Student: The target is the bacterial addiction module toxin RelE, and the starting design is a 64-residue minibinder.

Target: MRVFVNKQFRRFSNENAISDDSLCKAVHEISIGLIHANLGGGIYKQRIARKGQGKSGGFRTIIFFKAHKTAFFILGFAKNAQDNLERNEVAGLKDLAGRMLSYDEKIIAIAVKDGALEEISCEQDVS

Starting design: DDPDIEVLRELFKIIIEAYKKNPDGARRLFAIFADWLKIVEALTDNSEEVRRFRRLYDEFLRRQ

The predicted pose of the binder on its target:
Amino acid sequence: MRVFVNKQFRRFSNENAISDDSLCKAVHEISIGLIHANLGGGIYKQRIARKGQGKSGGFRTIIFFKAHKTAFFILGFAKNAQDNLERNEVAGLKDLAGRMLSYDEKIIAIAVKDGALEEISCEQDVS
Amino acid sequence: DDPDIEVLRELFKIIIEAYKKNPDGARRLFAIFADWLKIVEALTDNSEEVRRFRRLYDEFLRRQ
Repeated sequence: MRVFVNKQFRRFSNENAISDDSLCKAVHEISIGLIHANLGGGIYKQRIARKGQGKSGGFRTIIFFKAHKTAFFILGFAKNAQDNLERNEVAGLKDLAGRMLSYDEKIIAIAVKDGALEEISCEQDVS
Repeated sequence: DDPDIEVLRELFKIIIEAYKKNPDGARRLFAIFADWLKIVEALTDNSEEVRRFRRLYDEFLRRQ
């Protein structure tokens, strides 16, 4: 299972001190059925706990996920930011997820080389 | 037609309409669009239509 962040999400995660381990945990939760919200089309909204800041709270993220293949972190929301998406906005994201989740290893390698995607290492088995 | 370009066209229309209703909210969608556009630029040998969307995205950012 390969996990990626886009450039804007990497900025978001850095600005909010979100560790790669926390991102890996969110993907693992989806893979075992611990899903916060399933928006359809391979799109999940998952909560990520803030590292080192207590027992609760968190950020909400949009993840494109295909079991046994890939996960892409696409968008993050600060703790008190509105995270609602309009119906047509969700429809557009579903079309985008359809494209991105279909990309093969060659396309992903090009995207990583060009800096559009960054692969993160998840040592936990996300079976 | 290239299915990536078809989705790019439709997604851009959705983002423009969202901007008209709520500019601050739509900026997040523009950021997602820009990141994905980099992938499409690499896949399509930076076609004229793709370069046009890059310019439109940059112009929207400047207007804000």

How does it sit?

Tutor: All structures here, and all verdicts on whether binding rises, falls or holds, are computed rather than measured. The binder's first helix lies along the target helix running from Asn88 to Arg99, with binder Asp4 forming a salt bridge to Arg99. On its second helix, Ile32 meets target strand residues Ile74 and Leu75, while Trp36, Ile39 and Leu43 cover a largely nonpolar patch around target Leu96, Tyr103 and Ile107. Each step is compared with the reference, the best design so far.

Student: Would Glu10Ile/Ile14Val make binding worse or better?

Tutor: Better, by prediction, so this becomes the reference. In the first helix, Ile10 grazes target Asp95, while Val14 keeps target Glu89 but loses Asn88. Removing a negative charge near Asp95 may help, though neither mutation is tested alone.

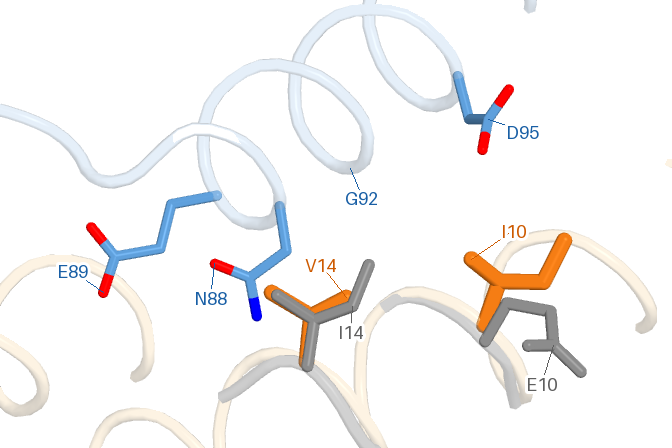
Glu10Ile/Ile14Val near target Asn88, Glu89 and Asp95, with old side chains gray, new ones orange and target residues blue. Here and below, any dashes link polar atoms that lie close in one sampled model; the description keeps to bonds found in a majority of the models.

Student: Suppose someone swaps in Ile32Glu. Is that an upgrade?

Tutor: No, a large predicted downgrade. Ile32 rests against target Ile74 and Leu75, whereas the variant cannot be placed reliably at all. Burying a carboxylate among hydrocarbon side chains probably costs too much, so Ile32 stays.

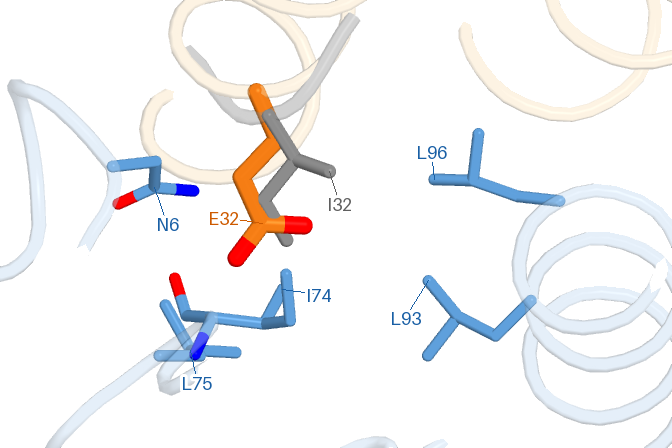
Ile32Glu, laid onto the earlier design's pose, near target Ile74, Leu75 and Leu93.

Student: True or false: Val7Leu/Ile10Val strengthens binding.

Tutor: False; predicted binding weakens, and both are dropped. Leu7 adds target Leu96 to its contacts with Asp95 and Arg99, and Val10 still just brushes Asp95. But binder Val14, Trp36 and Leu43 each lose a contact, so the bulkier leucine may unsettle the fit.

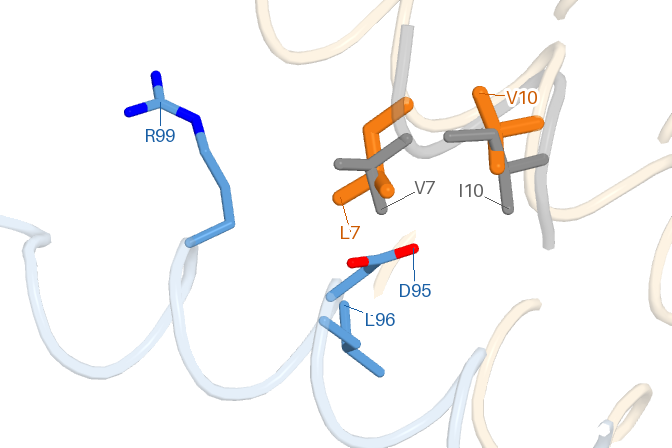
Val7Leu/Ile10Val beside target Asp95, Leu96 and Arg99.

Student: How does predicted affinity change with Pro3Asp?

Tutor: It falls, so Pro3 stays. Either residue leans on target Arg99, and the aspartate forms no salt bridge there. The second helix even gains contacts, which leaves the loss unexplained. Perhaps proline's rigidity suits the start of the first helix.

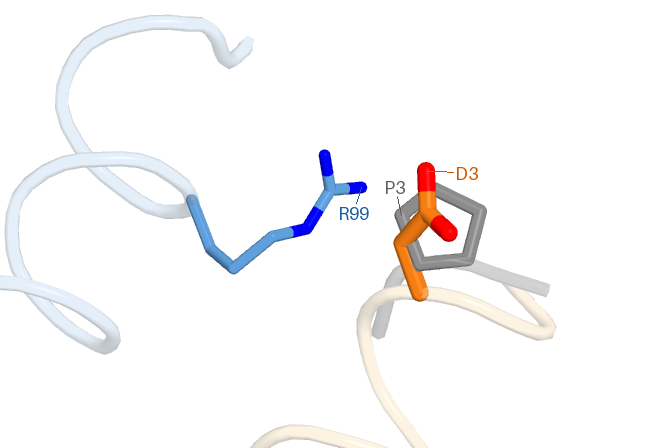
Pro3Asp next to target Arg99.

Student: Would Trp36Phe leave the binder worse off or better?

Tutor: Much better in the model, making this the reference. Tryptophan touches target Leu96, Arg99 and Met100 and hydrogen-bonds to Tyr103. Phenylalanine keeps only Leu96, but binder Val7 now reaches Leu96 too, and Val14 reaches target Asn88. The smaller ring plausibly lets the first helix settle closer.

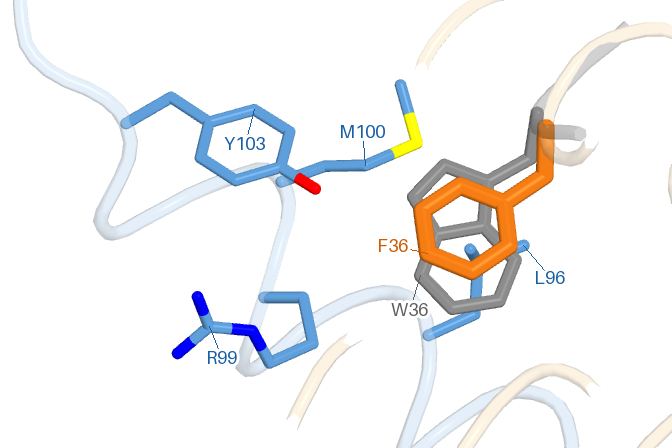
Trp36Phe among target Leu96, Arg99, Met100 and Tyr103.

Student: Is Asp1Glu an upgrade?

Tutor: More of a wash, by prediction, and the reference stands. Neither acid holds a lasting target contact from the binder's tip, and the charge is unchanged.

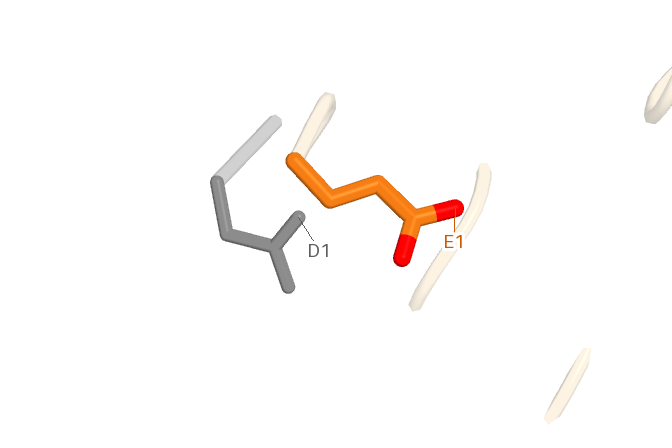
Asp1Glu, with no target residue close enough to draw.

Student: True or false: Ala18His/Ile32Leu improves binding.

Tutor: False; modelled binding gets weaker, so neither is kept. Ala18 hardly reaches target Glu89, whereas His18 hydrogen-bonds to Asn88. Leu32 retains target Ile74 and Leu75. However, binder Leu11 loses target Leu96 and Val14 loses Glu89, so either mutation may be displacing the first helix.

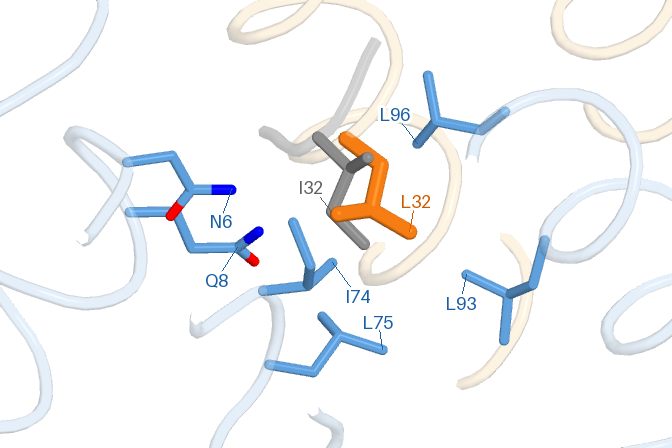
Ile32Leu near target Ile74, Leu75 and Leu93.

Student: What does Val7Leu/Leu11Ile do to predicted affinity?

Tutor: It falls sharply, and the pair is discarded. Leu7 meets the same target residues as valine, but Ile11 loses target Gly92, keeping only Leu96. Glycine leaves a hollow on a helix, which leucine may fill better than isoleucine, whose branch sits near the backbone. Leu7 could share the blame.

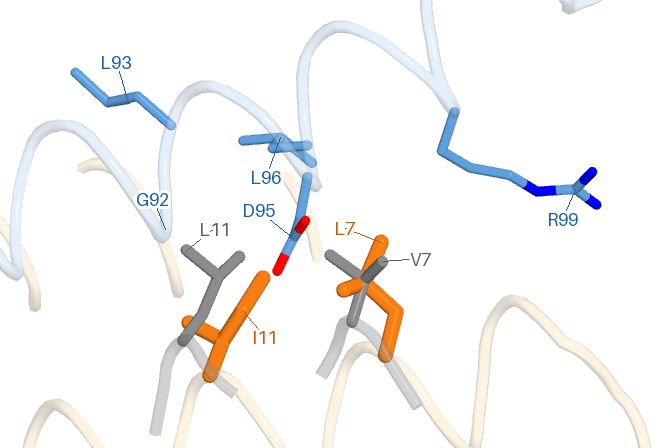
Val7Leu/Leu11Ile facing target Gly92, Asp95, Leu96 and Arg99.

Student: Would Leu11Ile/Arg28Ile/Ile39Leu make binding worse or better?

Tutor: Far worse, the model says, so the reference holds. Ile11 again misses target Gly92. In the second helix, Arg28 hydrogen-bonds to the backbone of target Gln82 and Asn84, which isoleucine's side chain cannot do. Leu39 gives up target Tyr103 and Leu117 and gains Met100. Any of these could contribute.

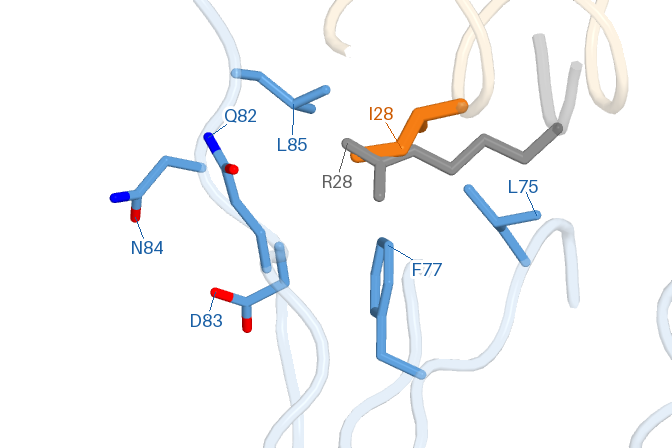
Arg28Ile near target Phe77, Gln82, Asn84 and Leu85.

Student: Suppose we take Ala18Asn/Leu29Met/Ala31Thr. An upgrade?

Tutor: Yes, a predicted upgrade, and the new reference. Asn18 hydrogen-bonds to target Asn88, as does binder Glu17 now, and binder Arg28 gains a salt bridge to target Glu89. Met29 and Thr31 keep their predecessors' contacts with target Glu89 and Gln8. The polar network may help, but His18 also bonded to Asn88 in a losing variant, so that bond guarantees nothing.

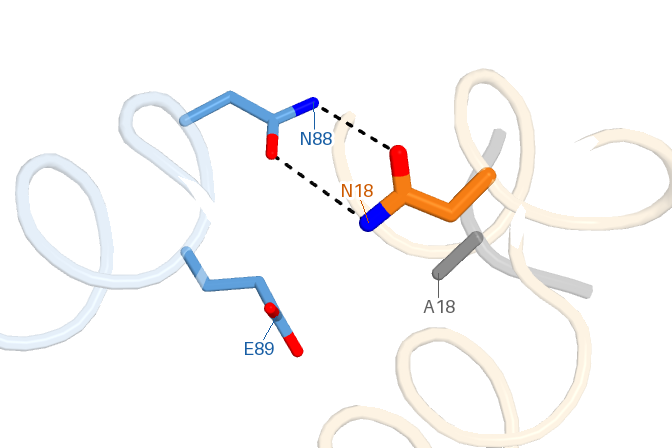
Ala18Asn beside target Asn88 and Glu89.

Student: True or false: Lys38Asn strengthens binding.

Tutor: False; predicted binding is essentially unchanged, and Lys38 remains. It lies against target Lys7, while asparagine only skims Lys7, Asp114 and Ala116. Separating those two positive charges apparently gains little.

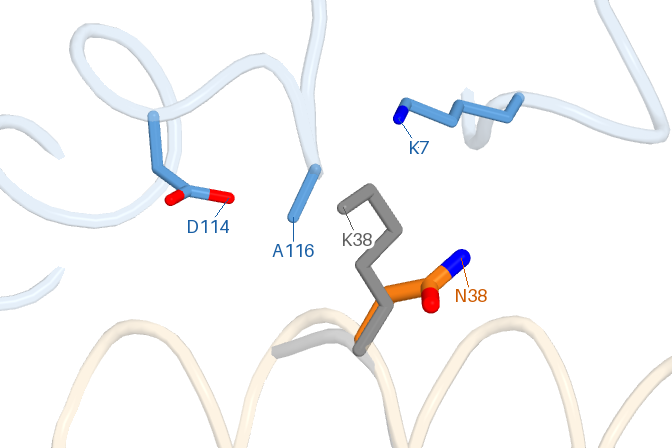
Lys38Asn near target Lys7, Asp114 and Ala116.

Student: Describe the change in predicted affinity from Leu11Ser/Ala42His.

Tutor: It drops steeply, so neither carries forward. Ala42 touches target Asp114; His42 adds a hydrogen bond to it and reaches Ile110. Meanwhile, Ser11 loses leucine's contact with target Gly92 and finds no replacement. The vacated space is the likelier culprit, though histidine isn't tested alone.

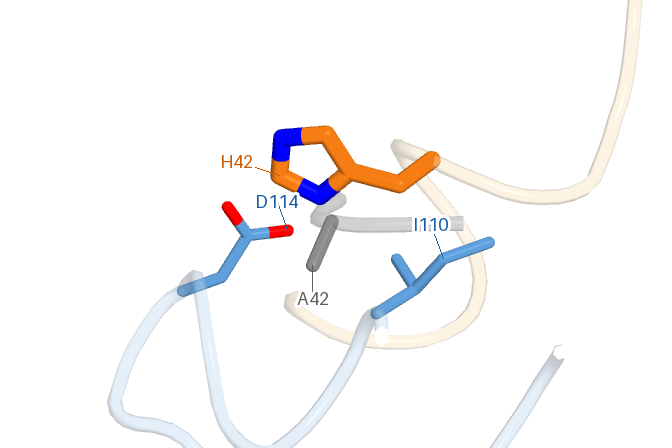
Ala42His beside target Ile110 and Asp114.

Student: Would Leu11Lys by itself be worse or better?

Tutor: Much worse in the prediction, so Leu11 stays. Lysine still touches target Gly92 and adds a salt bridge to Asp95, but binder Val7, Ile10 and Val14 all lose contacts. A charged group seems a poor substitute for leucine's nonpolar fit.

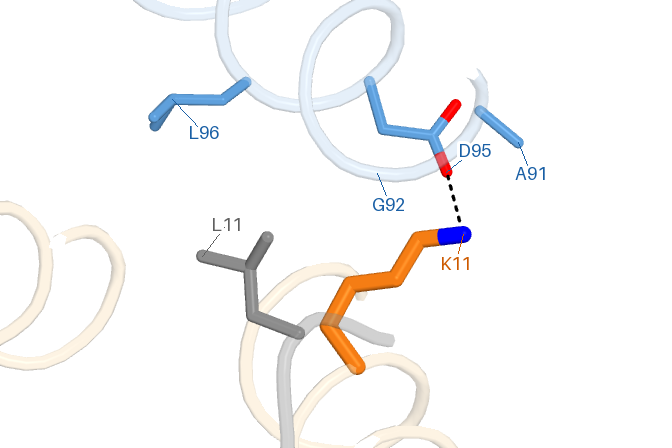
Leu11Lys near target Gly92, Asp95 and Leu96.

Student: Is Gly25Ala/Phe30Leu/Asp35Gly/Ser47Asp an upgrade?

Tutor: Yes, a modelled upgrade, and it becomes the reference. Ala25 rests on target Glu89, which glycine scarcely reached, and alanine generally steadies helices. Gly35 gives up aspartate's hydrogen bond to target Asn6 but bonds to Gln8 through its backbone. Binder Thr31 and Ile39 gain target Leu75 and Met100 respectively, suggesting a closer second helix. Positions 30 and 47 make no steady target contact, and no single mutation can be credited.

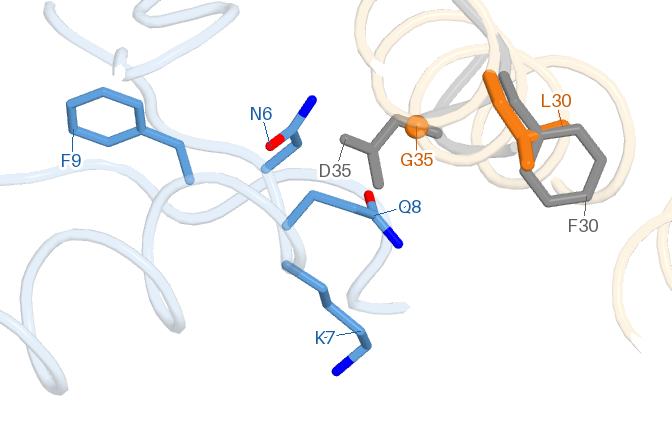
Asp35Gly/Phe30Leu, with target Asn6, Lys7, Gln8 and Phe9.

Student: True or false: Leu56Ala strengthens binding.

Tutor: False; computed binding hardly moves, and Leu56 is retained. It sits in the third helix, where neither side chain engages the target.

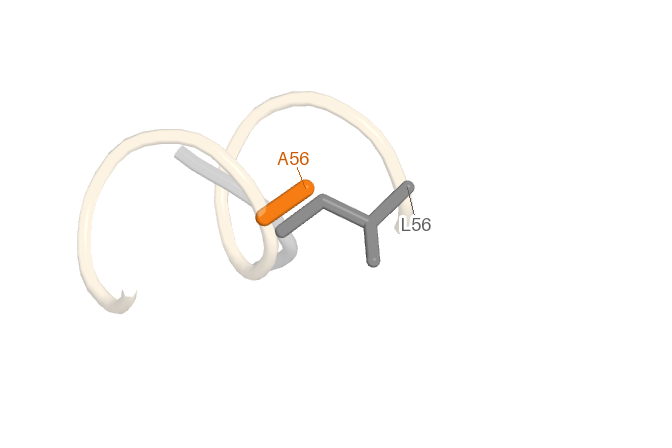
Leu56Ala, with no target residue near enough to show.

Student: What happens to predicted affinity with Asp4Lys/Val7Glu/Met29Trp?

Tutor: It falls a long way, and the reference is unchanged. Lys4 forfeits aspartate's salt bridge to target Arg99 and hydrogen bond to Tyr103. Glu7 picks up a bond to Tyr103 but puts charge against nonpolar Leu96. Trp29 bonds to target Glu89 and reaches Gly92, which binder Leu11 loses. Charge reversal and crowding are both plausible causes.

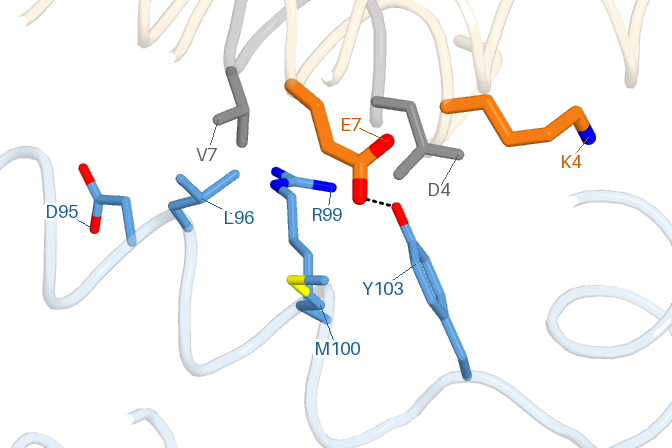
Asp4Lys/Val7Glu near target Leu96, Arg99 and Tyr103.

Student: Would Asp1Met/Lys38Asp make binding worse or better?

Tutor: Neither, by prediction, so they aren't adopted. Position 1 still has no stable partner. Asp38 trades contact with target Lys7 for a hydrogen bond to Gln8, keeping Ala116. Both positions again look tolerant.

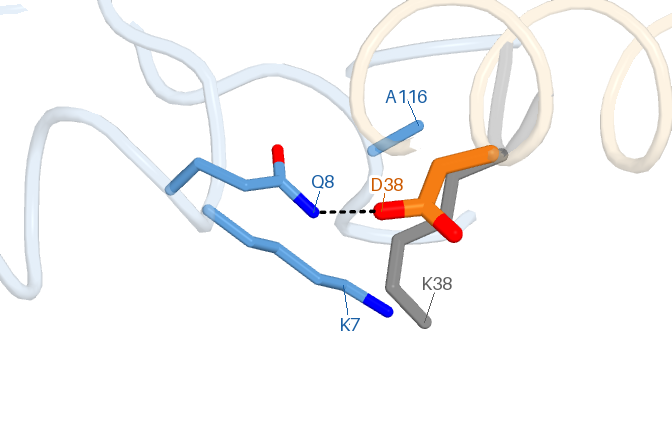
Lys38Asp near target Lys7, Gln8 and Ala116.

Student: Which design comes out best overall?

Tutor: The one combining Glu10Ile/Ile14Val, Trp36Phe, Ala18Asn/Leu29Met/Ala31Thr and Gly25Ala/Phe30Leu/Asp35Gly/Ser47Asp. It is predicted to bind far better than the start, with a confidently modelled interface.

Final design: DDPDIEVLRILFKVIIENYKKNPDAARRMLTIFAGFLKIVEALTDNDEEVRRFRRLYDEFLRRQ

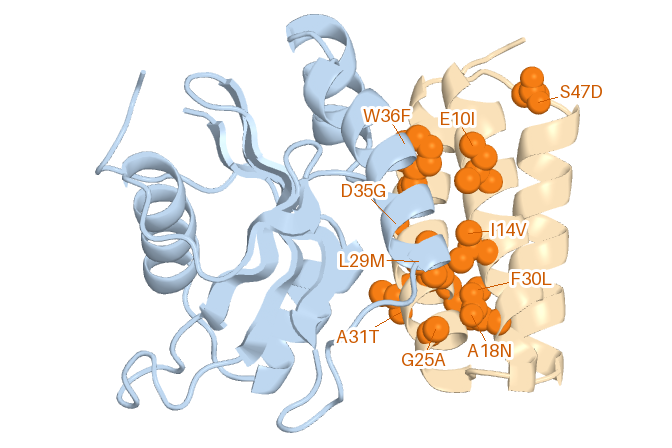
The whole final complex, with the target pale blue, the binder pale orange and side chains that differ from the start as orange spheres.

Student: So what does this target want from a binder?

Tutor: The predictions favor a nonpolar center of well-sized side chains: binder Leu11 over target Gly92 and Leu96, Ile32 on target Ile74 and Leu75, and phenylalanine rather than tryptophan at 36. Binder Val7, Ile39 and Leu43 extend that surface, and Pro3 is preferred to aspartate.

Around it, they favor matched polar groups: binder Asp4 with target Arg99 and Tyr103, Arg28 with target Glu89, and Glu17 and Asn18 with target Asn88. Small residues at binder positions 25 and 35 also appear helpful, though all this evidence comes from combined mutations. Positions 1, 38 and 56 seem to matter little.

They disfavor charge at binder positions 11 and 32, and every variant that replaces Val7 or Leu11 fares worse. Above all, the predictions argue against adding a hydrogen bond or salt bridge at the expense of the central fit.